Student: The site has a phenylalanine sitting on a run of beta strands. What protein does it belong to, and what are we starting from?

Tutor: The target is the UPF0145 protein lp_2083 from Lactobacillales, and the binder is an 87-residue helical minibinder. Every structure and every effect on binding that we discuss is predicted by computation, not measured.

Student: The target sequence is: MTQLLVTTTENIPGHPYEVIGEVFGLTTQSKNLVRNIGAGLKGLVGGEIKDYTKMLEESRDVAVNRLRDNASAMGADAVVMMRFDTGSISQDMQSVAAYGTAVRFITEDLTTDNA

The starting binder, our first parent sequence, is: SKEIIKKVIEKVKEVTGNENITKYAKSVIKEAKKTKDKEKILQLLHDLLSAIKASGPSMRQRLRLINMLAVAFGVDPQELANYIRNQ

Modelled complex:
């Protein structure tokens, strides 16, 4: 199965499109888990740094997959100009969002002949 | 909690620069806290977010606020986002 294309660029070569609208996917991340991993890094080798990196990557993957689901529900063929927004919600929680523009591909040749 | 509500209000003020929208946010939050009916909560949050959107902020400026409101009221952030999209 081909996943719906998500790109940070404005254009998709070979695929002119019409804009459907704005789209986003949201998730949250616990700061307590992140702080606990960070607090242990001084005495640890490799493994916890990798686990911390994996946790960050998973949050972003969740947000992008939710963005794809929302774009698909709108009938989009792709999302362009995708960006992340991250930041604090509270002492304990961080916001992770992916957002962009949902588009539908057009393949129109405007050659018109009467039957 | 009280911390996240305080941060929501601060964020509305930051994003909109508008005392009247900020006062409206306080009113909506107070009303949403009076009920456990999820549909009513979602409608109240949608009404607030619509007013904020109409005041000028871009989608990017509003995304963190949507996530914060969802957390504040114990609603799945994606469920709130879907509700907003479908209105």
């Amino acid at each position: 199965m081909t996943q719906l294309l998500v790109t940070t660029t404005e254009n998709i070569p070979g695929h002119p499109y019409e804009v459907i609208g704005e789209v986003f996917g949201l998730t949250t991340q616990s700061k307590n888990l992140v702080r606990n991993i960070g607090a242990g890094l001084k005495g640890l080798v490799g493994g916890e740094i990798k686990d911390y990196t994996k946790m960050l990557e998973e949050s972003r993957d969740v947000a992008v997959n939710r963005l794809r689901d929302n774009a698909s529900a709108m009938g989009a063929d792709a999302v362009v100009m995708m960006r992340f927004d991250t930041g604090s919600i509270s002492q304990d929680m961080q916001s992770v969002a992916a957002y962009g523009t949902a588009v539908r591909f057009i393949t129109e040749d405007l050659t018109t002949d009467n039957a | 909690s009280k911390e996240i509500i305080k941060k929501v209000i601060e964020k509305v003020k930051e994003v909109t620069g508008n005392e009247n929208i900020t006062k409206y946010a306080k009113s909506v939050i107070k009303e949403a806290k009076k009920t456990k009916d999820k549909e009513k909560i979602l409608q109240l949050l949608h009404d607030l977010l619509s007013a904020i959107k109409a005041s000028g902020p871009s989608m990017r400026q509003r995304l963190r606020l949507i996530n914060m409101l969802a957390v504040a009221f114990g609603v799945d952030p994606q469920e709130l986002a879907n509700y907003i999209r479908n209105q």

The first round pairs R64E with Q78M. Binder Arg64, in helix 4, forms a salt bridge with target Asp85 and hydrogen-bonds to the Thr86 backbone. Binder Gln78, in helix 5, hydrogen-bonds to Asn70 and the Leu26 backbone. Do these mutations help or hurt?

Tutor: They are predicted to hurt, and no reliable bound arrangement emerges. Glutamate probably repels Asp85, and methionine cannot replace glutamine's hydrogen bonds, but either could be responsible.

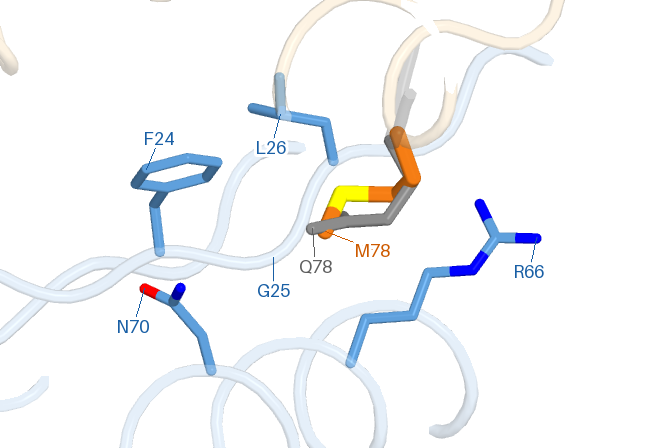
Q78M near target Phe24, Leu26, Arg66 and Asn70, with the old side chain gray, the new one orange and target residues blue. Dashes in these pictures mark polar contacts in a single prediction; the description keeps to bonds found in a majority of the models.

Student: Next come N67D and A81F. Binder Asn67, in helix 4, hydrogen-bonds to target Ser95 and the Thr27 backbone, while Ala81, in helix 5, rests on Phe24. Which way does affinity move?

Tutor: Downward in the prediction, with no dependable placement on the target. Burying a charge beside Leu26 and Ile89 may be costly, or the new ring may crowd Phe24.

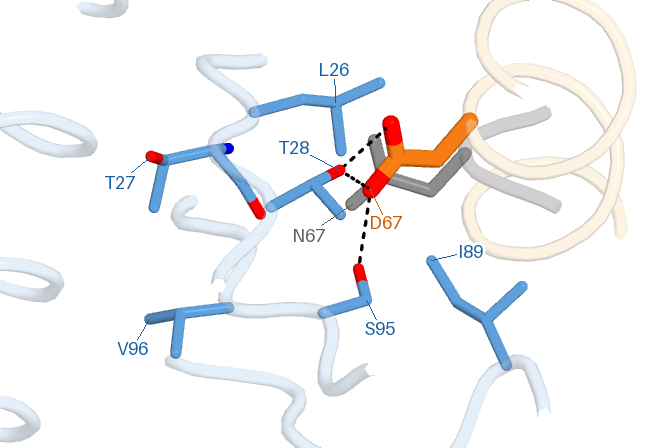
N67D with target Leu26, Thr27, Ile89 and Ser95.

Student: Binder Asn82, in helix 5, only grazes target Asn70. Does N82H improve binding?

Tutor: No, it is predicted to be roughly neutral. Histidine also just brushes Asn70, so this position seems peripheral. A salt bridge appears between binder Arg60 and target Asp85, without evident benefit.

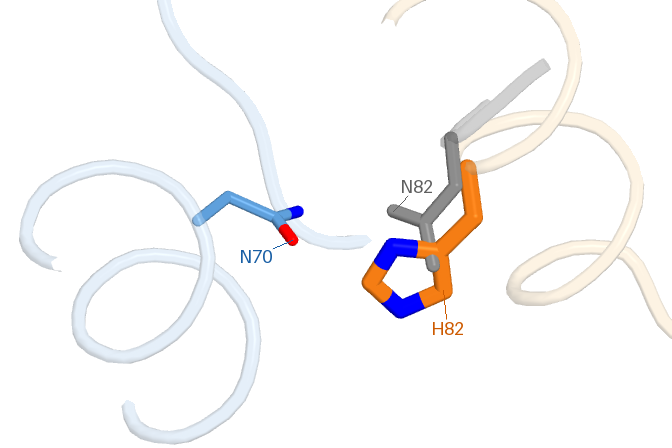
N82H beside target Asn70.

Student: R64H and N67L replace the binder's partners for target Asp85 and Ser95. Would this variant be preferred over the parent sequence?

Tutor: No, the parent sequence is expected to bind better, and the variant's position is uncertain. Histidine is shorter and mostly uncharged, so probably a poor partner for Asp85. Leucine's own effect cannot be separated out.

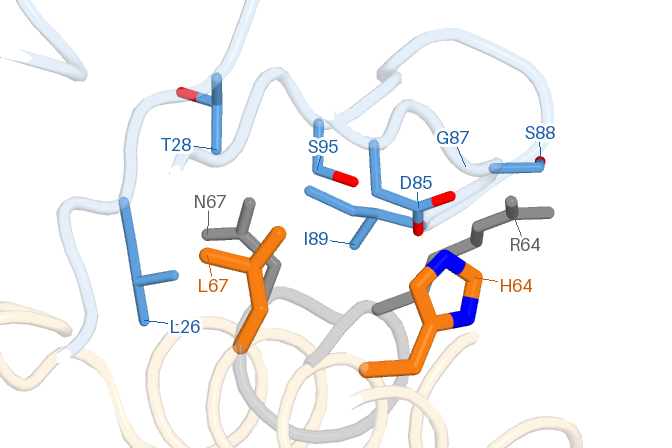
N67L and R64H with target Leu26, Asp85, Ile89 and Ser95.

Student: R64P alone changes the arginine that reaches target Asp85, Thr86, Gly87 and Ser95. How does it stack up against the parent sequence?

Tutor: Behind it in predicted binding, with no convincing complex. Every replacement here removes the long, positive side chain, suggesting that it matters, though proline may also distort helix 4.

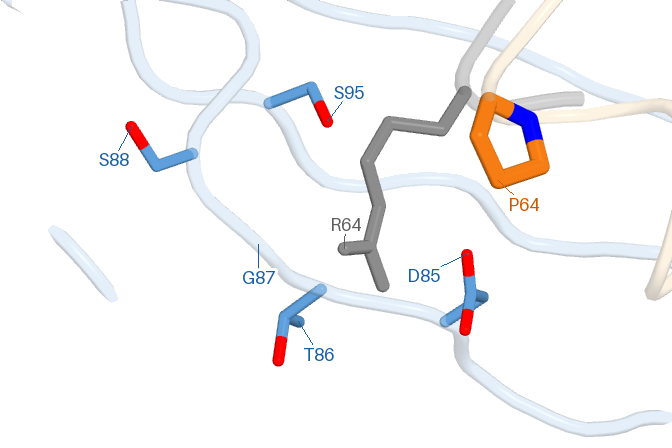
R64P with target Asp85, Thr86, Gly87 and Ser95.

Student: In helix 4, binder Met59 lies against target Glu22, Phe24 and Tyr99, and Ile66 against Phe24 and Leu26. I'm curious whether M59W with I66M holds the target more firmly.

Tutor: Less firmly, by the prediction, and the docking is too uncertain to read contacts from. Rigid tryptophan may not fit where flexible methionine does, though Ile66's replacement could also contribute.

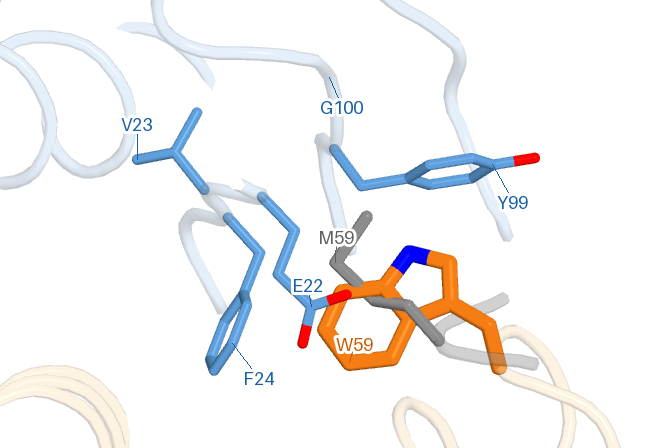
M59W with target Glu22, Phe24 and Tyr99.

Student: M59H changes that same methionine, and R60I changes its neighbor, which leans on target Tyr99. Help or hurt?

Tutor: The pair is predicted to hurt, leaving no trustworthy binding geometry. Perhaps the aromatic patch suits methionine better than a ring, or isoleucine is a poor substitute for arginine near Asp85.

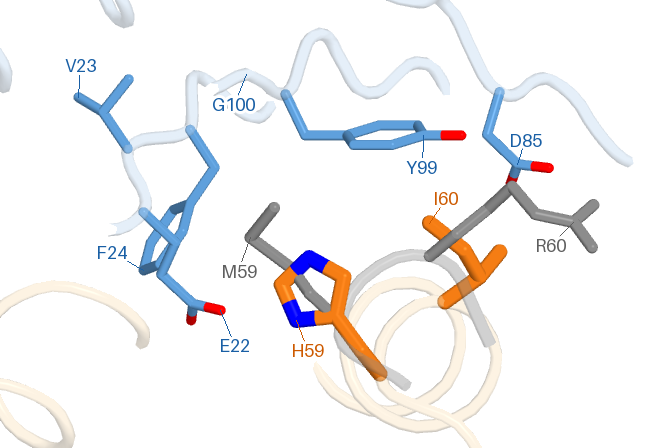
M59H and R60I with target Glu22, Phe24, Asp85 and Tyr99.

Student: Now K7L and A81G. Binder Lys7, in helix 1, touches target Ser90, and Ala81 touches Phe24. Where does affinity go?

Tutor: Predicted affinity goes upward, and this becomes the parent sequence. Leu7 still meets Ser90, while Gly81 hardly reaches Phe24. Binder Gln78 now lies against Phe24 and hydrogen-bonds to its backbone, and Arg60 pairs with Asp85, although Glu3 and Ile66 lose contacts. Glycine may let helix 5 settle closer, but neither mutation is tested alone.

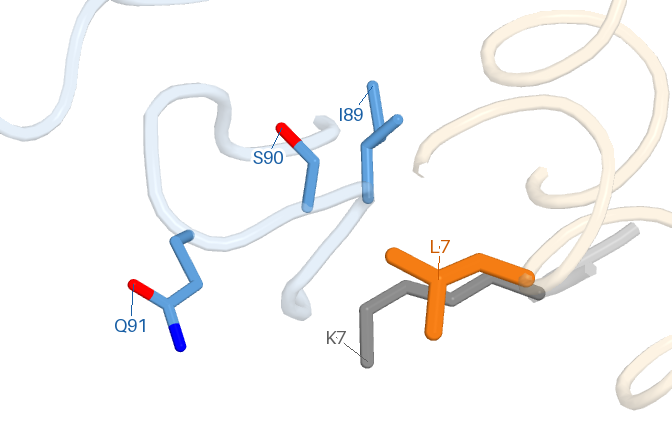
K7L with target Ile89, Ser90 and Gln91.

Student: Binder Asn67 now touches target Thr28 and still hydrogen-bonds to Ser95 and the Thr27 backbone. Does N67V improve binding?

Tutor: Yes, in the prediction, and it is carried forward. Valine gives up those hydrogen bonds and nestles against Leu26 and Ser95, while binder Ile4, Val71 and Pro77 lose some packing. A compact nonpolar group probably suits this spot, since a buried amide must pay for shedding water. The earlier leucine is larger and comes with R64H, so it is no clean comparison.

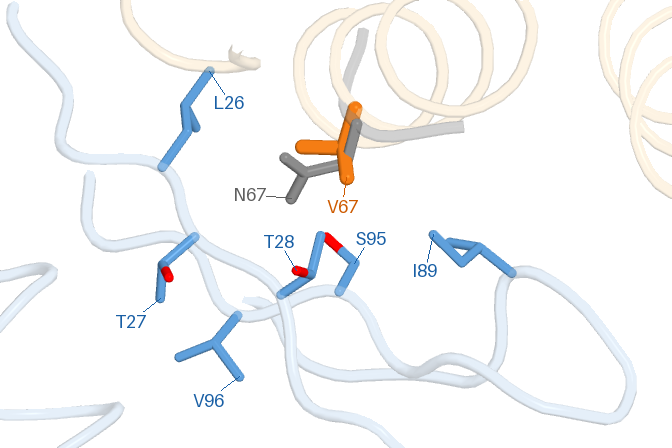
N67V with target Leu26, Thr27 and Ser95.

Student: Binder Leu7 contacts target Ser90, and Val67 contacts Leu26 and Ser95. Would L7E with V67Q be preferred?

Tutor: No, the parent sequence is predicted to bind far better. Glu7 keeps the Ser90 contact, and Gln67 restores hydrogen bonds to Ser95 and the Thr27 backbone, so added hydrogen bonds guarantee nothing. The result fits a nonpolar preference at 67, but the new charge at 7 may share the blame.

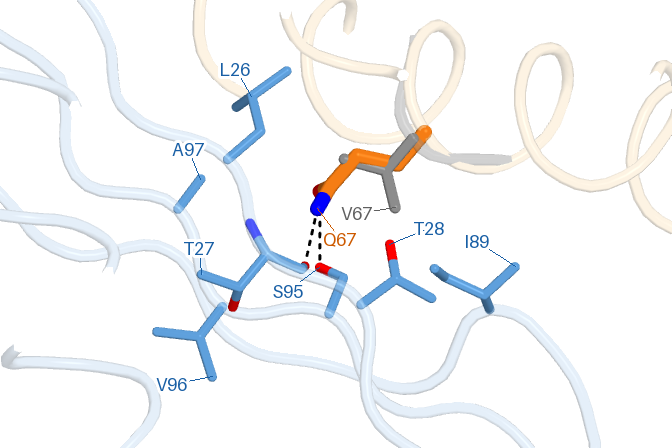
V67Q with target Leu26, Thr27, Ile89 and Ser95.

Student: Binder Glu3, in helix 1, hydrogen-bonds to the backbone of target Gln91, in a loop. How does E3K compare with the parent sequence?

Tutor: Roughly level in computed binding, so the parent sequence stays. Lysine makes no lasting contact, which suggests that this hydrogen bond at the rim is worth little.

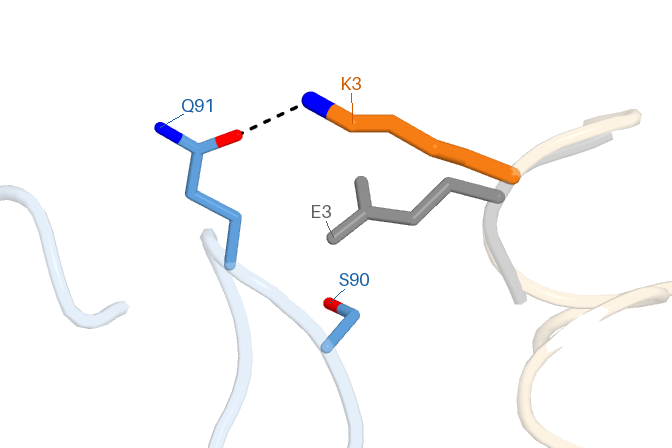
E3K near target Ser90 and Gln91.

Student: Binder Leu7 still rests on target Ser90. Does L7M leave the target more firmly bound?

Tutor: Just as firmly, the prediction says, and leucine stays. Methionine shifts to Ile89 while binder Glu3 and Ile4 meet Ser90, apparently an even trade.

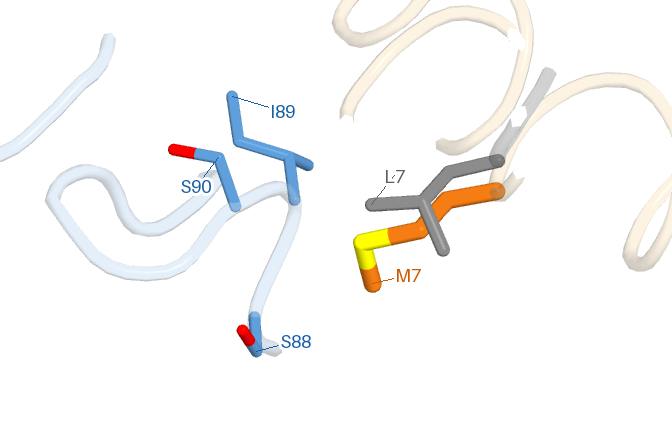
L7M with target Ile89 and Ser90.

Student: Binder Leu63, in helix 4, covers target Phe24, Leu26 and Tyr99. Binder Arg85, in helix 5, hydrogen-bonds to Asn70. Do L63D and R85L help or hurt?

Tutor: They hurt predicted binding badly. Asp63 stays against Phe24 and Leu26 but loses Tyr99, Leu85 trades Asn70 for Phe24, and binder Met59 slips off Phe24. A new salt bridge from binder Asp76 to target Arg66 does not compensate. A charge buried on the hydrophobic patch is the likeliest cause, though it isn't isolated.

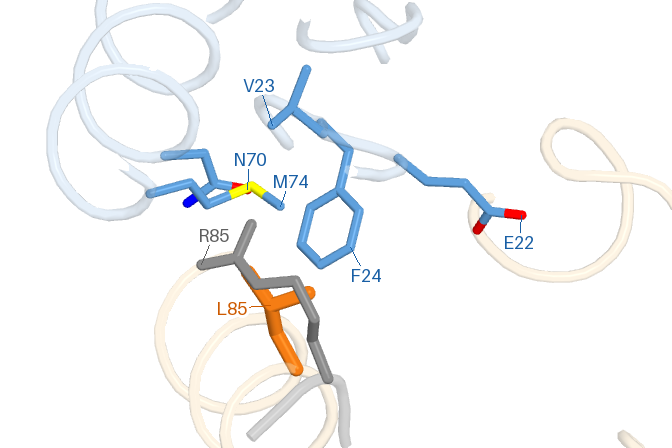
R85L with target Glu22, Phe24, Asn70 and Met74.

Student: L7I changes the binder's leucine at target Ser90, and P77V changes a helix 5 proline that skims Leu26 and Thr28. Which way does affinity move?

Tutor: Sharply downward, as modelled. Ile7 scarcely reaches Ile89, while Val77 presses on Leu26. Despite gains elsewhere, including a salt bridge from binder Lys53 to target Glu22, Gln78 loses its hold on Phe24. Replacing proline may shift helix 5, though isoleucine could matter too.

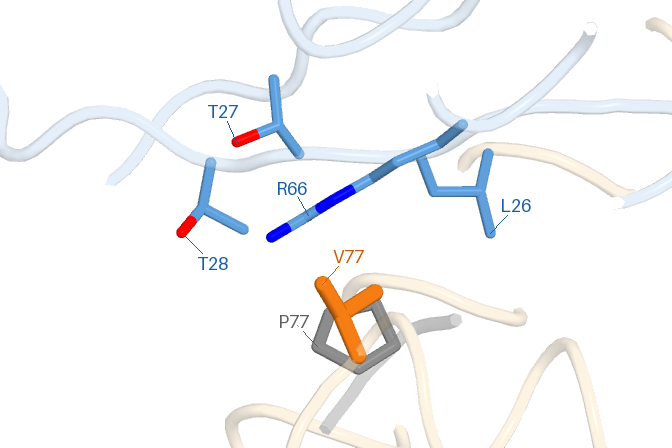
P77V with target Leu26, Thr28 and Arg66.

Student: L7N replaces that same leucine beside target Ser90, with nothing else changed. Does it improve binding?

Tutor: Yes, predicted binding improves, giving a new parent sequence. Asn7 hydrogen-bonds to the Ile89 backbone, while binder Glu3 gains contact with Ser90 and Pro77 with Leu26. A short amide seems well placed for this backbone, which no other residue tried at 7 hydrogen-bonds to.

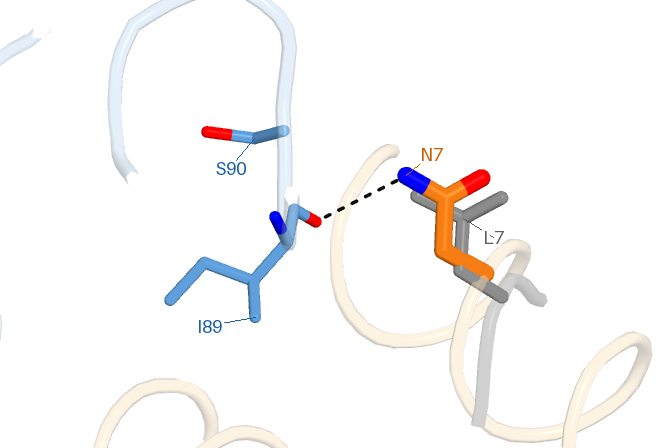
L7N with target Ile89 and Ser90.

Student: Binder Glu3 now touches target Ser90 and hydrogen-bonds to the Gln91 backbone. Binder Arg85 lies on Phe24 and hydrogen-bonds to Asn70 and the Glu22 backbone. Would E3N with R85W be preferred?

Tutor: Yes, it is expected to bind better, and both mutations are kept. Asn3 is almost out of reach of Gln91, while Trp85 sits against Phe24 and hydrogen-bonds to Glu22. Tryptophan offers both a broad ring and an NH donor. Given the neutral E3K, it is the likelier contributor, but that remains an inference.

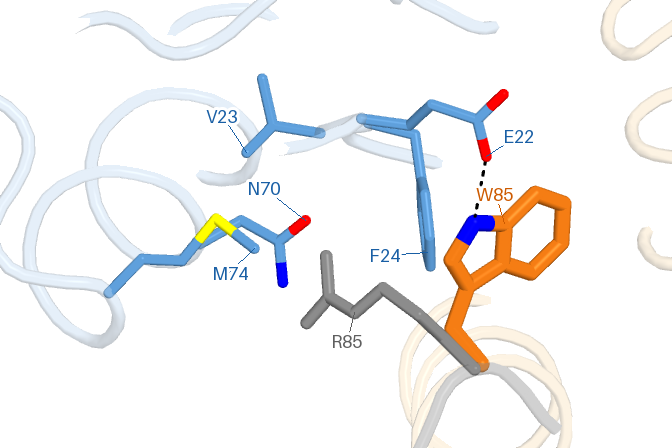
R85W with target Glu22, Phe24, Asn70 and Met74.

Student: Binder Gln78 hydrogen-bonds to the backbones of target Phe24 and Leu26, and touches Phe24 and Arg66. How does Q78D stack up?

Tutor: Behind the parent sequence in predicted binding. Aspartate keeps Leu26 and Arg66 and gains a hydrogen bond to Asn70, but loses Phe24. Glutamine's longer amide can both donate and accept hydrogen bonds, which probably suits this strand edge better than aspartate or the earlier methionine.

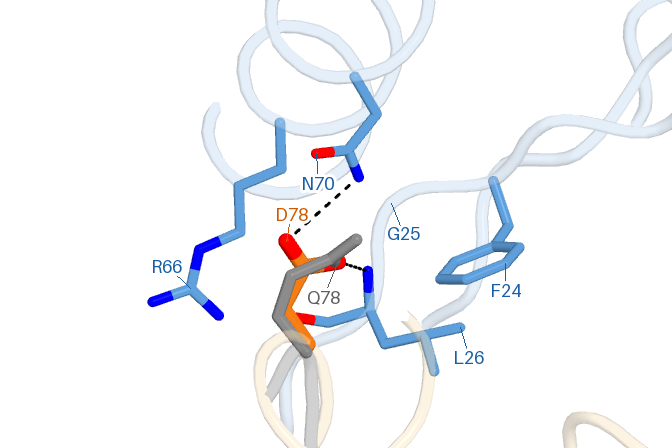
Q78D with target Phe24, Leu26, Arg66 and Asn70.

Student: Which design comes out best overall?

Tutor: The one carrying E3N, K7N, N67V, A81G and R85W. It is predicted to bind far better than the start, with a confidently modelled interface.

Its sequence is: SKNIIKNVIEKVKEVTGNENITKYAKSVIKEAKKTKDKEKILQLLHDLLSAIKASGPSMRQRLRLIVMLAVAFGVDPQELGNYIWNQ

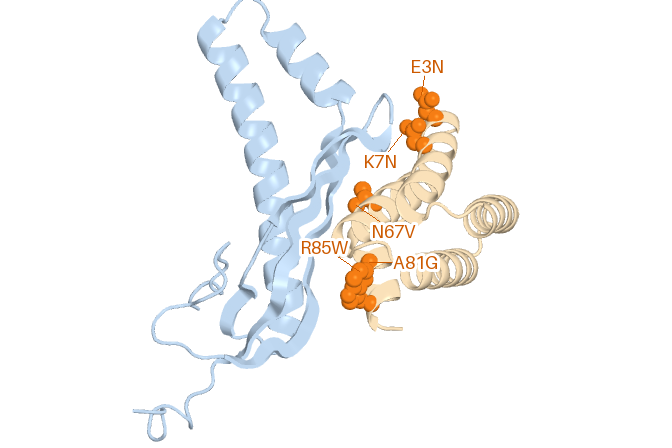
The final complex, with the target pale blue, the binder pale orange and side chains that differ from the start as orange spheres.

Student: So what does this target want from a binder?

Tutor: The predictions favor nonpolar cover for target Phe24, Leu26 and Tyr99, supplied by binder Met59, Leu63 and a compact Val67, with Pro77 against Leu26. Binder Ile4, Met68 and Val71 cover target Ile89.

Around that core, they favor well-placed polar groups: binder Arg60 and Arg64 at target Asp85, Gln78 along the backbone of Phe24 and Leu26, and Asn7 at the Ile89 backbone. Binder Trp85, joining Phe24 and Glu22, and the small Gly81 also look suitable, though each arrives with another mutation. Positions 3 and 82 appear tolerant.

They disfavor replacing Arg64 or Gln78. On the weaker evidence of paired mutations, avoid charge at 63, charged or long polar side chains at 67, rings at 59 or 81, and replacing Pro77.